# Designing a nanobody against an Acetobacterium ferredoxin

The target is a 4Fe-4S ferredoxin from Acetobacterium: MAKQWYPVIDYGTCISCGSCTEKCTHGVYDKEKAPSALVVYPDGCVDHCHGCGNLCPSGSITYSGDDTDWVPPNR

Starting nanobody, numbered sequentially along the chain: QVQLVESGGGLVQAGGSLRLSCAASGRTSDIESIGWFRQAPGKERDIVAAIFISLGRIYYADSVKGRFTISRDNAKNTVYLQMNSLKPEDTAVYYCNAVWDDYEYYDYRTSWGQGTQVTVSS

Predicted structure:
Amino acid sequence: MAKQWYPVIDYGTCISCGSCTEKCTHGVYDKEKAPSALVVYPDGCVDHCHGCGNLCPSGSITYSGDDTDWVPPNR
Amino acid sequence: QVQLVESGGGLVQAGGSLRLSCAASGRTSDIESIGWFRQAPGKERDIVAAIFISLGRIYYADSVKGRFTISRDNAKNTVYLQMNSLKPEDTAVYYCNAVWDDYEYYDYRTSWGQGTQVTVSS
């Protein structure tokens, strides 16, 4: 079964800054679509990584399968 | 750590102008984004404007475009918000906010200032 951990973008609150795409080193986002946040390679995301979520200034990123007490900042 | 101190808030008549300052100290070279949020009574805290440093991008909320200008003085580690054509609905506590790279912990962290009150009277 495919890996369950990957970022999920709330496009209603996303400000299209491009930070998540620029800073992710695992190829999860499509760099050609920046500043739009488009997840194209969810399997590249490191299990339980919250890096792009903590980076997001509008708190617009959550994670599929997250059963921890982490919450997006600024929400 | 990154510390932020706001100044420049106050009372102003509608149509007037104010300039807010946010002085950053500490690990200022690690800041990825810095900007302003505001919170009016009974409302959620909303982003107003931000600079995304490595990206070279500036964001403005639709409600302030054309009236507010964010700028940065790198030599002083200070970010400014020039607020022109102020309206009563701009009344809020304005907070400086920075997201910074806490690379020793492989994480990004957020710092907030204490807030500065802006009141626009009609």
């Amino acid at each position: 079964m495919a890996k369950q951990w990957y970022p999920v973008i709330d496009y209603g609150t996303c400000i299209s800054c491009g930070s998540c795409t620029e800073k992710c080193t695992h190829g999860v986002y499509d760099k050609e679509k920046a500043p739009s946040a488009l997840v194209v390679y969810p399997d590249g995301c490191v299990d339980h990584c919250h890096g792009c979520g903590n980076l997001c200034p509008s708190g617009s990123i959550t994670y599929s399968g997250d059963d921890t007490d982490w919450v997006p900042p600024n929400r | 750590q990154v510390q932020l101190v706001e100044s420049g808030g106050g009372l102003v008549q509608a149509g007037g102008s104010l300039r807010l300052s946010c002085a950053a100290s500490g690990r200022t070279s690690d800041i990825e984004s810095i900007g302003w949020f505001r919170q009016a009574p009974g409302k959620e805290r909303d982003i107003v404007a931000a600079i995304f440093i490595s990206l070279g991008r500036i964001y403005y909320a639709d409600s302030v475009k054309g009236r507010f200008t964010i700028s940065r003085d790198n030599a002083k580690n200070t970010v400014y918000l020039q607020m022109n054509s102020l309206k009563p609905e701009d009344t809020a506590v304005y907070y400086c906010n920075a997201v910074w790279d806490d690379y020793e912990y492989y994480d990004y962290r957020t710092s907030w200032g204490q807030g500065t009150q802006v009141t626009v009277s009609s």

All structures and binding effects here are computed predictions, not laboratory measurements.

## CDR1 and the base of CDR3

Round 1 is S33W/N97I. Binder S33 has no stable contact, and N97 only grazes target N74. Predicted target engagement improves, so this becomes the parent. W33 hydrogen-bonds to the target's L55 backbone and lies against its P57 and N74, while I97 makes no lasting contact. The large indole probably fills space that serine leaves empty, though neither substitution is tested alone.

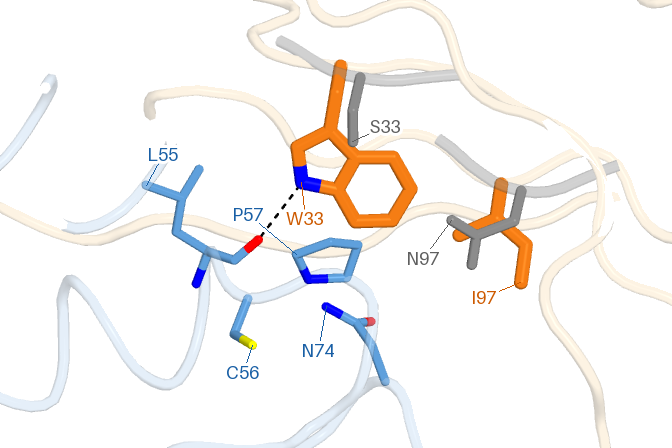
S33W/N97I near target L55, P57 and N74, with old side chains gray, new ones orange and target residues blue. Dashes in these pictures mark polar contacts in a single prediction; some don't hold up in repeat predictions, and the text doesn't count them.

## CDR2 and target residues 15–23

Round 2 tries F52I/R57H. Binder F52 rests on target C17 and P57, and R57 hydrogen-bonds to that cysteine's backbone. Predicted affinity falls below the parent's. H57 preserves the bond, but I52 loses target P57, suggesting that a branched side chain cannot span the patch as a ring does.

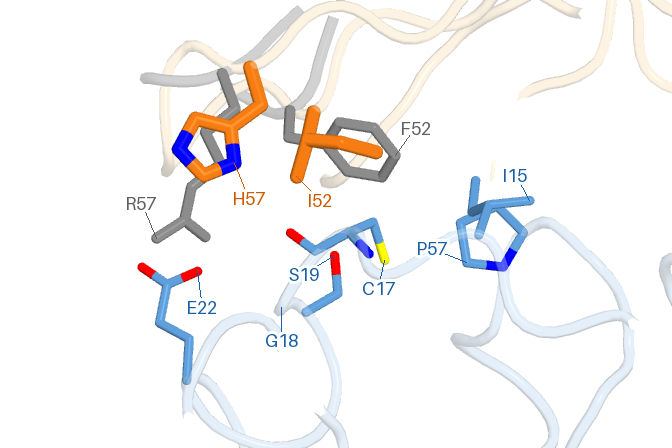
F52I/R57H near target C17, S19 and P57.

Round 3 is R57T/W100Y/D107N. Binder R57 bonds to the target's C17 backbone, D107 bonds to target N54, and W100 has no regular partner. According to the prediction, this variant holds the target better, and it becomes the parent. T57 and Y100 make no stable contacts and N107 only brushes target N54, but binder S54 gains a hydrogen bond to target E22. The arginine's bond seems dispensable, although the source of the gain is unclear.

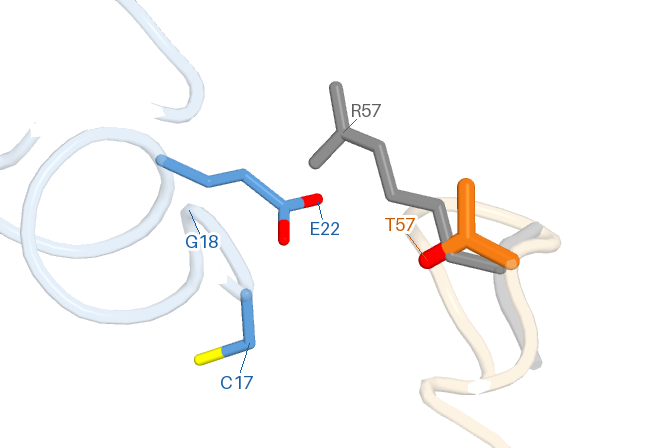
R57T near target C17, G18 and E22.

Round 4 tests S54T/Y105I. Binder S54 hydrogen-bonds to target E22 and K23, while Y105 has no consistent contact. The pair disfavors binding in the model. T54 loses both bonds, and I105 finds no partner. Threonine's extra methyl may keep its hydroxyl from taking up serine's position.

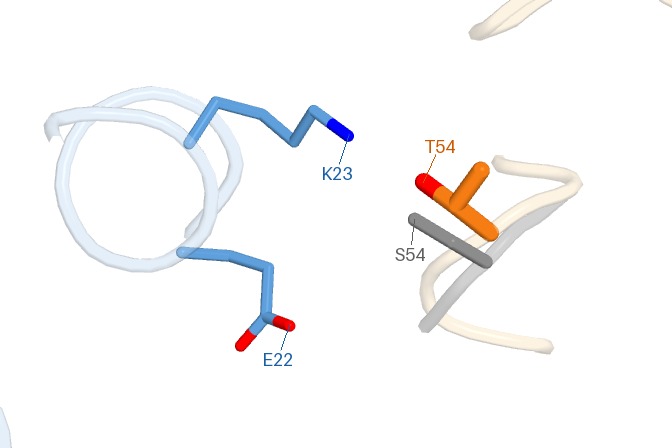
S54T beside target E22 and K23.

Round 5 brings F52Y/L55I/Y106H. Binder F52 covers target C17 and P57, L55 meets target E22, and Y106 skims target G51 and N54. In silico, affinity should drop sharply. Y52 and I55 keep the old contacts, and I55 adds target S19, but H106 drifts off and binder S54 loses its bond to target E22. These modest shifts do not fully explain the drop.

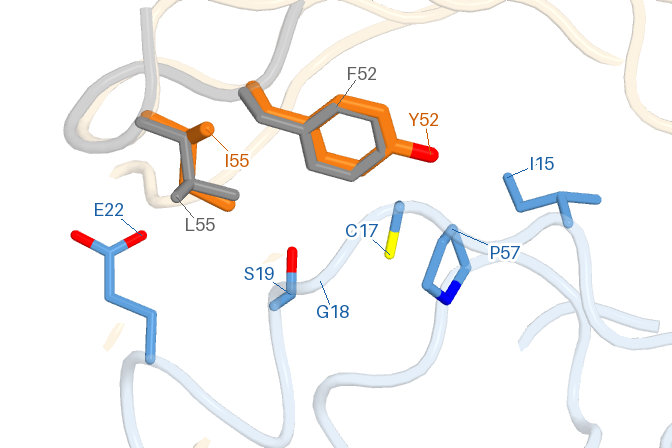
F52Y/L55I near target C17, S19, E22 and P57.

## Around the edges of the interface

Round 6 is I34N/D101E/E104D, at binder positions with no sustained target contact. Against the parent, the computed result is better, and all three carry forward. The new side chains also stay off the target, but binder F37, I47 and W112 gain contacts with target R75, P57 and N74, respectively. The effect is presumably indirect, perhaps a change in how the framework sits.

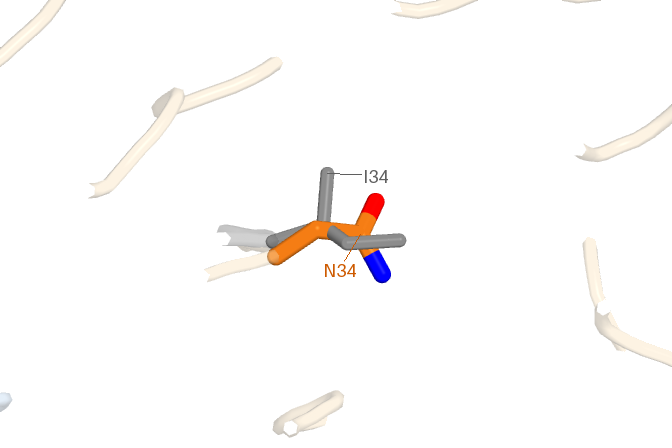
I34N, with no target residue close enough to draw.

## CDR3, CDR2 and the target helices

Round 7 combines W33V/S54A/Y108K. Binder W33 engages target L55, P57 and N74, S54 bonds to target E22, and Y108 lies across target G51, N54 and L55. Predicted engagement is greatly reduced, and the model cannot place the binder reliably. Losing two aromatic surfaces and serine's hydroxyl together could account for that.

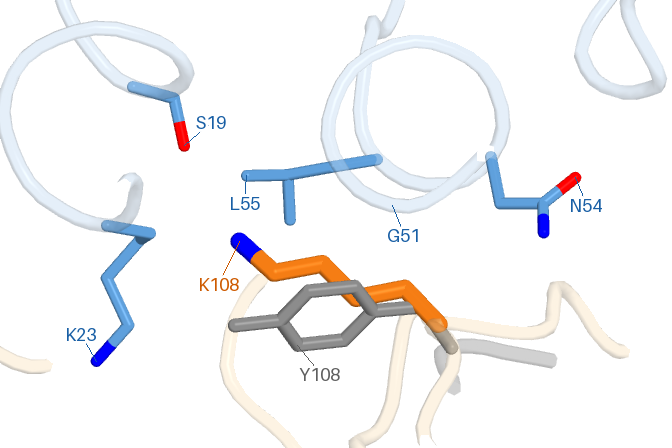
Y108K, overlaid on the parent's pose, near target G51, N54 and L55.

Round 8 pairs F52I/Y108A. Binder F52 spans target C17, S19 and P57, and Y108 covers target G51, N54 and L55. Modelled affinity is much diminished. I52 retains only target C17, and A108 only target L55. A new salt bridge from binder E101 to target K23 evidently cannot compensate. Glycine has no side chain, so target G51 probably offers a flat surface that suits a ring.

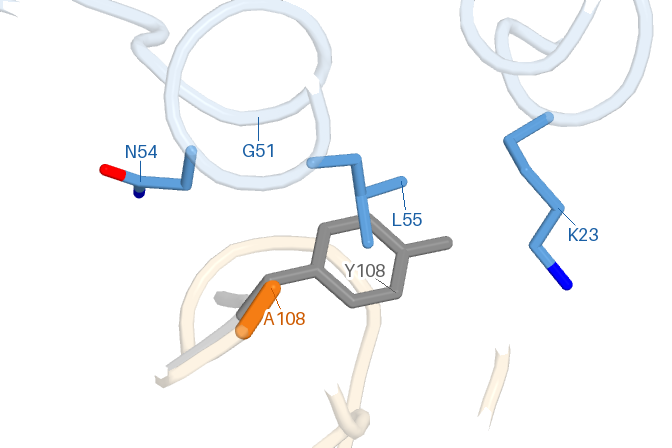
Y108A near target G51, N54 and L55.

Round 9 is S54Q/I97V/N107G. In the current parent, S54 and N107 hydrogen-bond to target E22 and N54, respectively, and I97 touches target N74. The prediction makes this variant far worse at holding the target. Q54 bonds to target K23 instead, while V97 and G107 lose contact. Glutamine may be too long for serine's bond, and glycine may loosen CDR3.

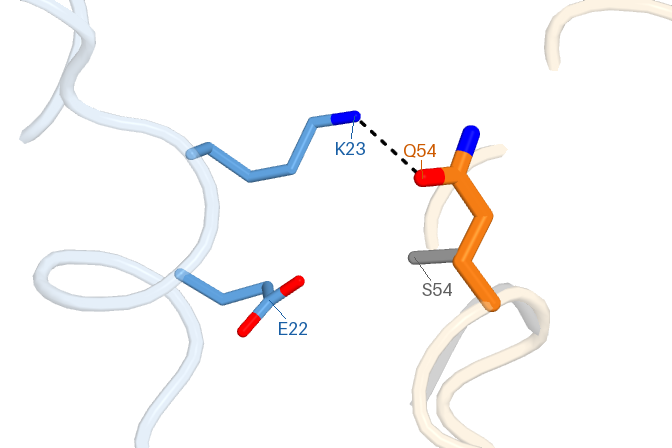
S54Q beside target E22 and K23.

Round 10 tries V99L/N107Q/Y108V. Binder V99 sits against target L55, N107 bonds to target N54, and Y108 covers both plus target G51. These substitutions strongly disfavor predicted binding. No dependable binding geometry emerges. Valine likely cannot replace the tyrosine's broad face, and the longer residues at 99 and 107 may add crowding.

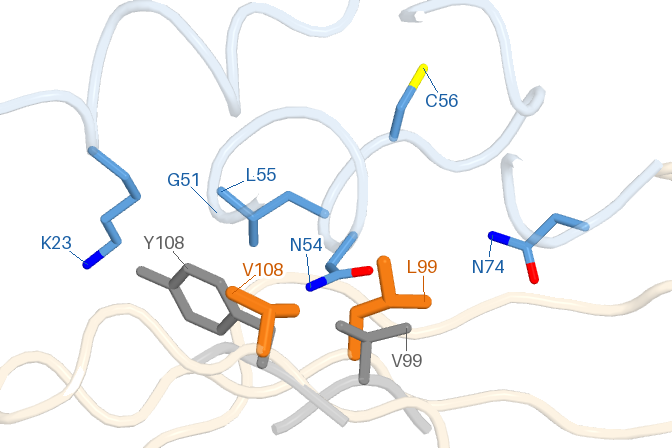
Y108V/V99L near target G51, N54 and L55.

Round 11 tests Y59T/N107Y. Binder Y59 leans on target I15, and N107 bonds to target N54. In silico, affinity should fall steeply. T59 touches target C17 instead, Y107 only grazes target G51 and N54, and binder S54 loses its bond to target E22. The variant appears to trade well-placed contacts for looser ones.

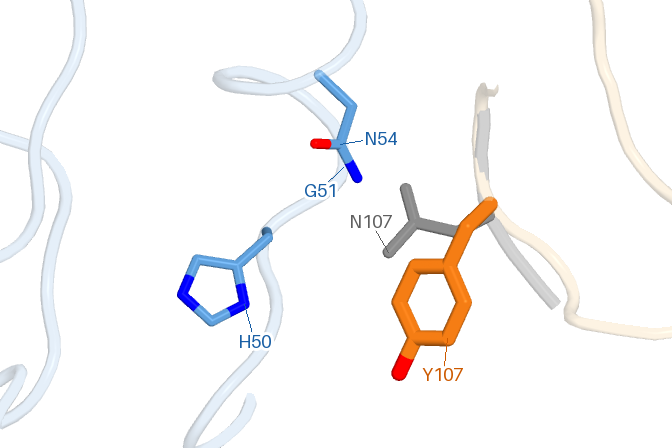
N107Y near target H50, G51 and N54.

Round 12 is L55V/Y59K/Y108G. Binder L55 contacts target S19 and E22, Y59 meets target I15, and Y108 covers target G51, N54 and L55. The computed result is far worse than the parent's, with no trustworthy placement of the binder. Stripping nonpolar surface from CDR2 and CDR3 at once is a plausible cause.

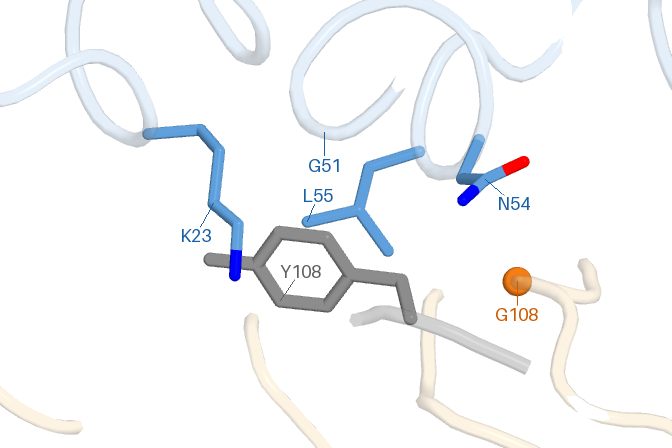
Y108G near target G51, N54 and L55.

## Across the three binding loops

Round 13 brings E32P/S54D/Y59F. Binder E32 forms a salt bridge with target K23 and touches target L55, S54 bonds to target E22, and Y59 meets target I15. Predicted engagement is reduced. P32 and F59 keep the nonpolar contacts, and D54 takes over the salt bridge. However, D54 also sits near the negative target E22, so repulsion may contribute.

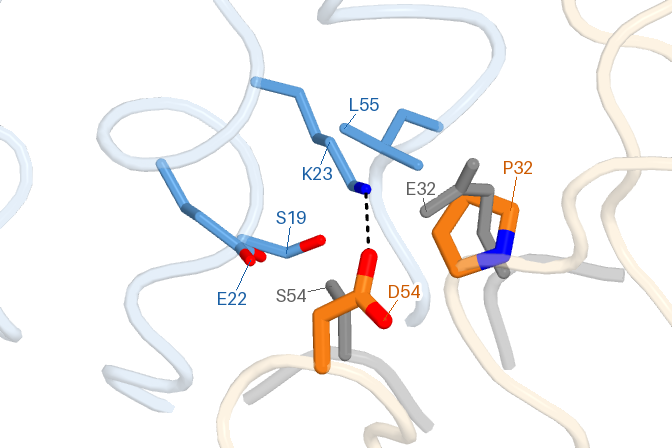
E32P/S54D near target E22, K23 and L55.

Round 14 combines L55A/Y59R/Y108E. Binder L55 rests against target S19 and E22, Y59 against target I15, and Y108 against target G51, N54 and L55. Expected affinity is greatly diminished, and the modelled complex is too uncertain to read. Charged side chains probably make poor covers for the target's isoleucine and leucine.

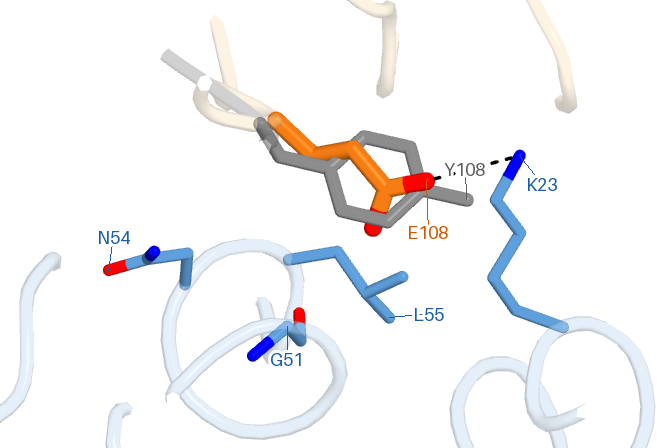
Y108E near target K23, G51, N54 and L55.

Round 15 is E32Y/F52Y/N107K. Binder E32 pairs with target K23, F52 spans target C17, S19 and P57, and N107 bonds to target N54. According to the prediction, the variant holds the target much less well. No reliable pose is found. Removing the acid while adding a lysine may be unfavorable near target K23, and F52Y again accompanies a large drop, though never alone.

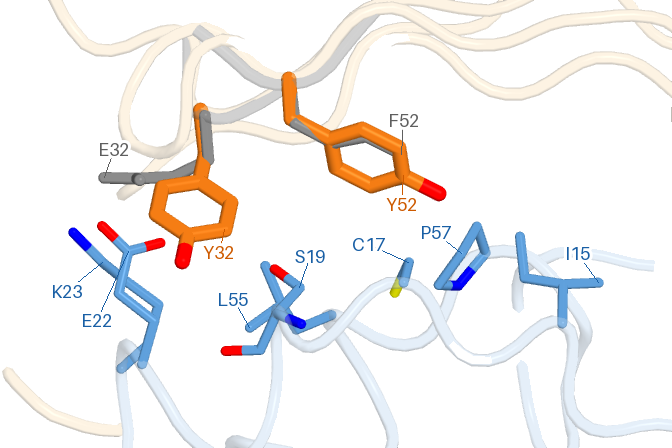
F52Y/E32Y, overlaid on the parent's pose, near target C17, K23 and P57.

Round 16 tries W33Y/I97V. Binder W33 bonds to the target's L55 backbone and lies against its P57 and N74, and I97 also touches target N74. The pair disfavors binding in the model. Y33 keeps the backbone bond and adds one to target N74, but V97 loses contact, and the framework's hold on target N74 and R75 thins. Bulk may matter more here than an extra hydrogen bond.

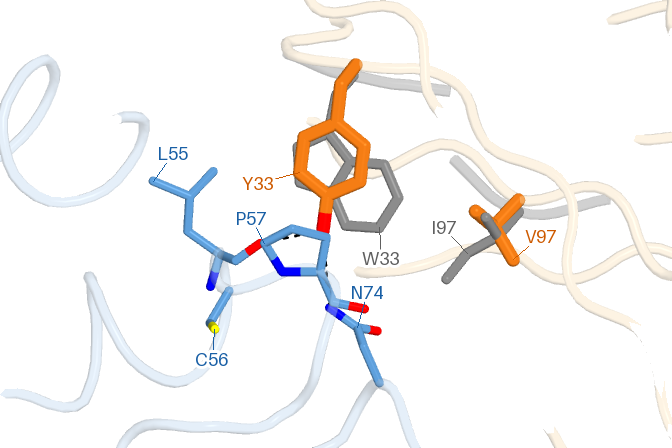
W33Y/I97V near target L55, P57 and N74.

## What this target wants

The best design comes from round 6 and carries S33W/I34N/R57T/N97I/W100Y/D101E/E104D/D107N. It is predicted to bind far better than the start, with a confidently modelled interface.

Its sequence is: QVQLVESGGGLVQAGGSLRLSCAASGRTSDIEWNGWFRQAPGKERDIVAAIFISLGTIYYADSVKGRFTISRDNAKNTVYLQMNSLKPEDTAVYYCIAVYEDYDYYNYRTSWGQGTQVTVSS

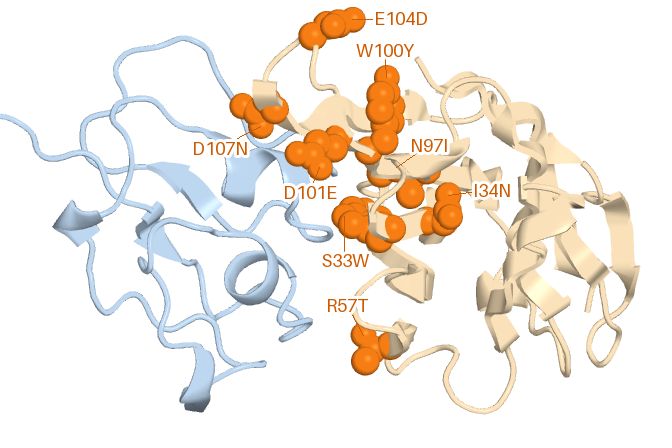
The final complex, with the target pale blue, the binder pale orange and side chains that differ from the start as orange spheres.

Because substitutions always come in groups, single-position preferences are inferences. The predictions favor broad rings at the binder's core: W33 against target L55, P57 and N74, F52 over target C17 and P57, and Y108 across target G51, N54 and L55. Binder L55, Y59, I97 and V99 add nonpolar contacts, while framework F37, R45 and W112 hold the target's tail.

Among polar positions, the predictions favor an acid at binder 32 for target K23, a small serine at 54 for target E22, and asparagine at 107 for target N54. They argue against small or charged replacements for binder Y108, isoleucine or tyrosine at 52, and an acid beside target E22.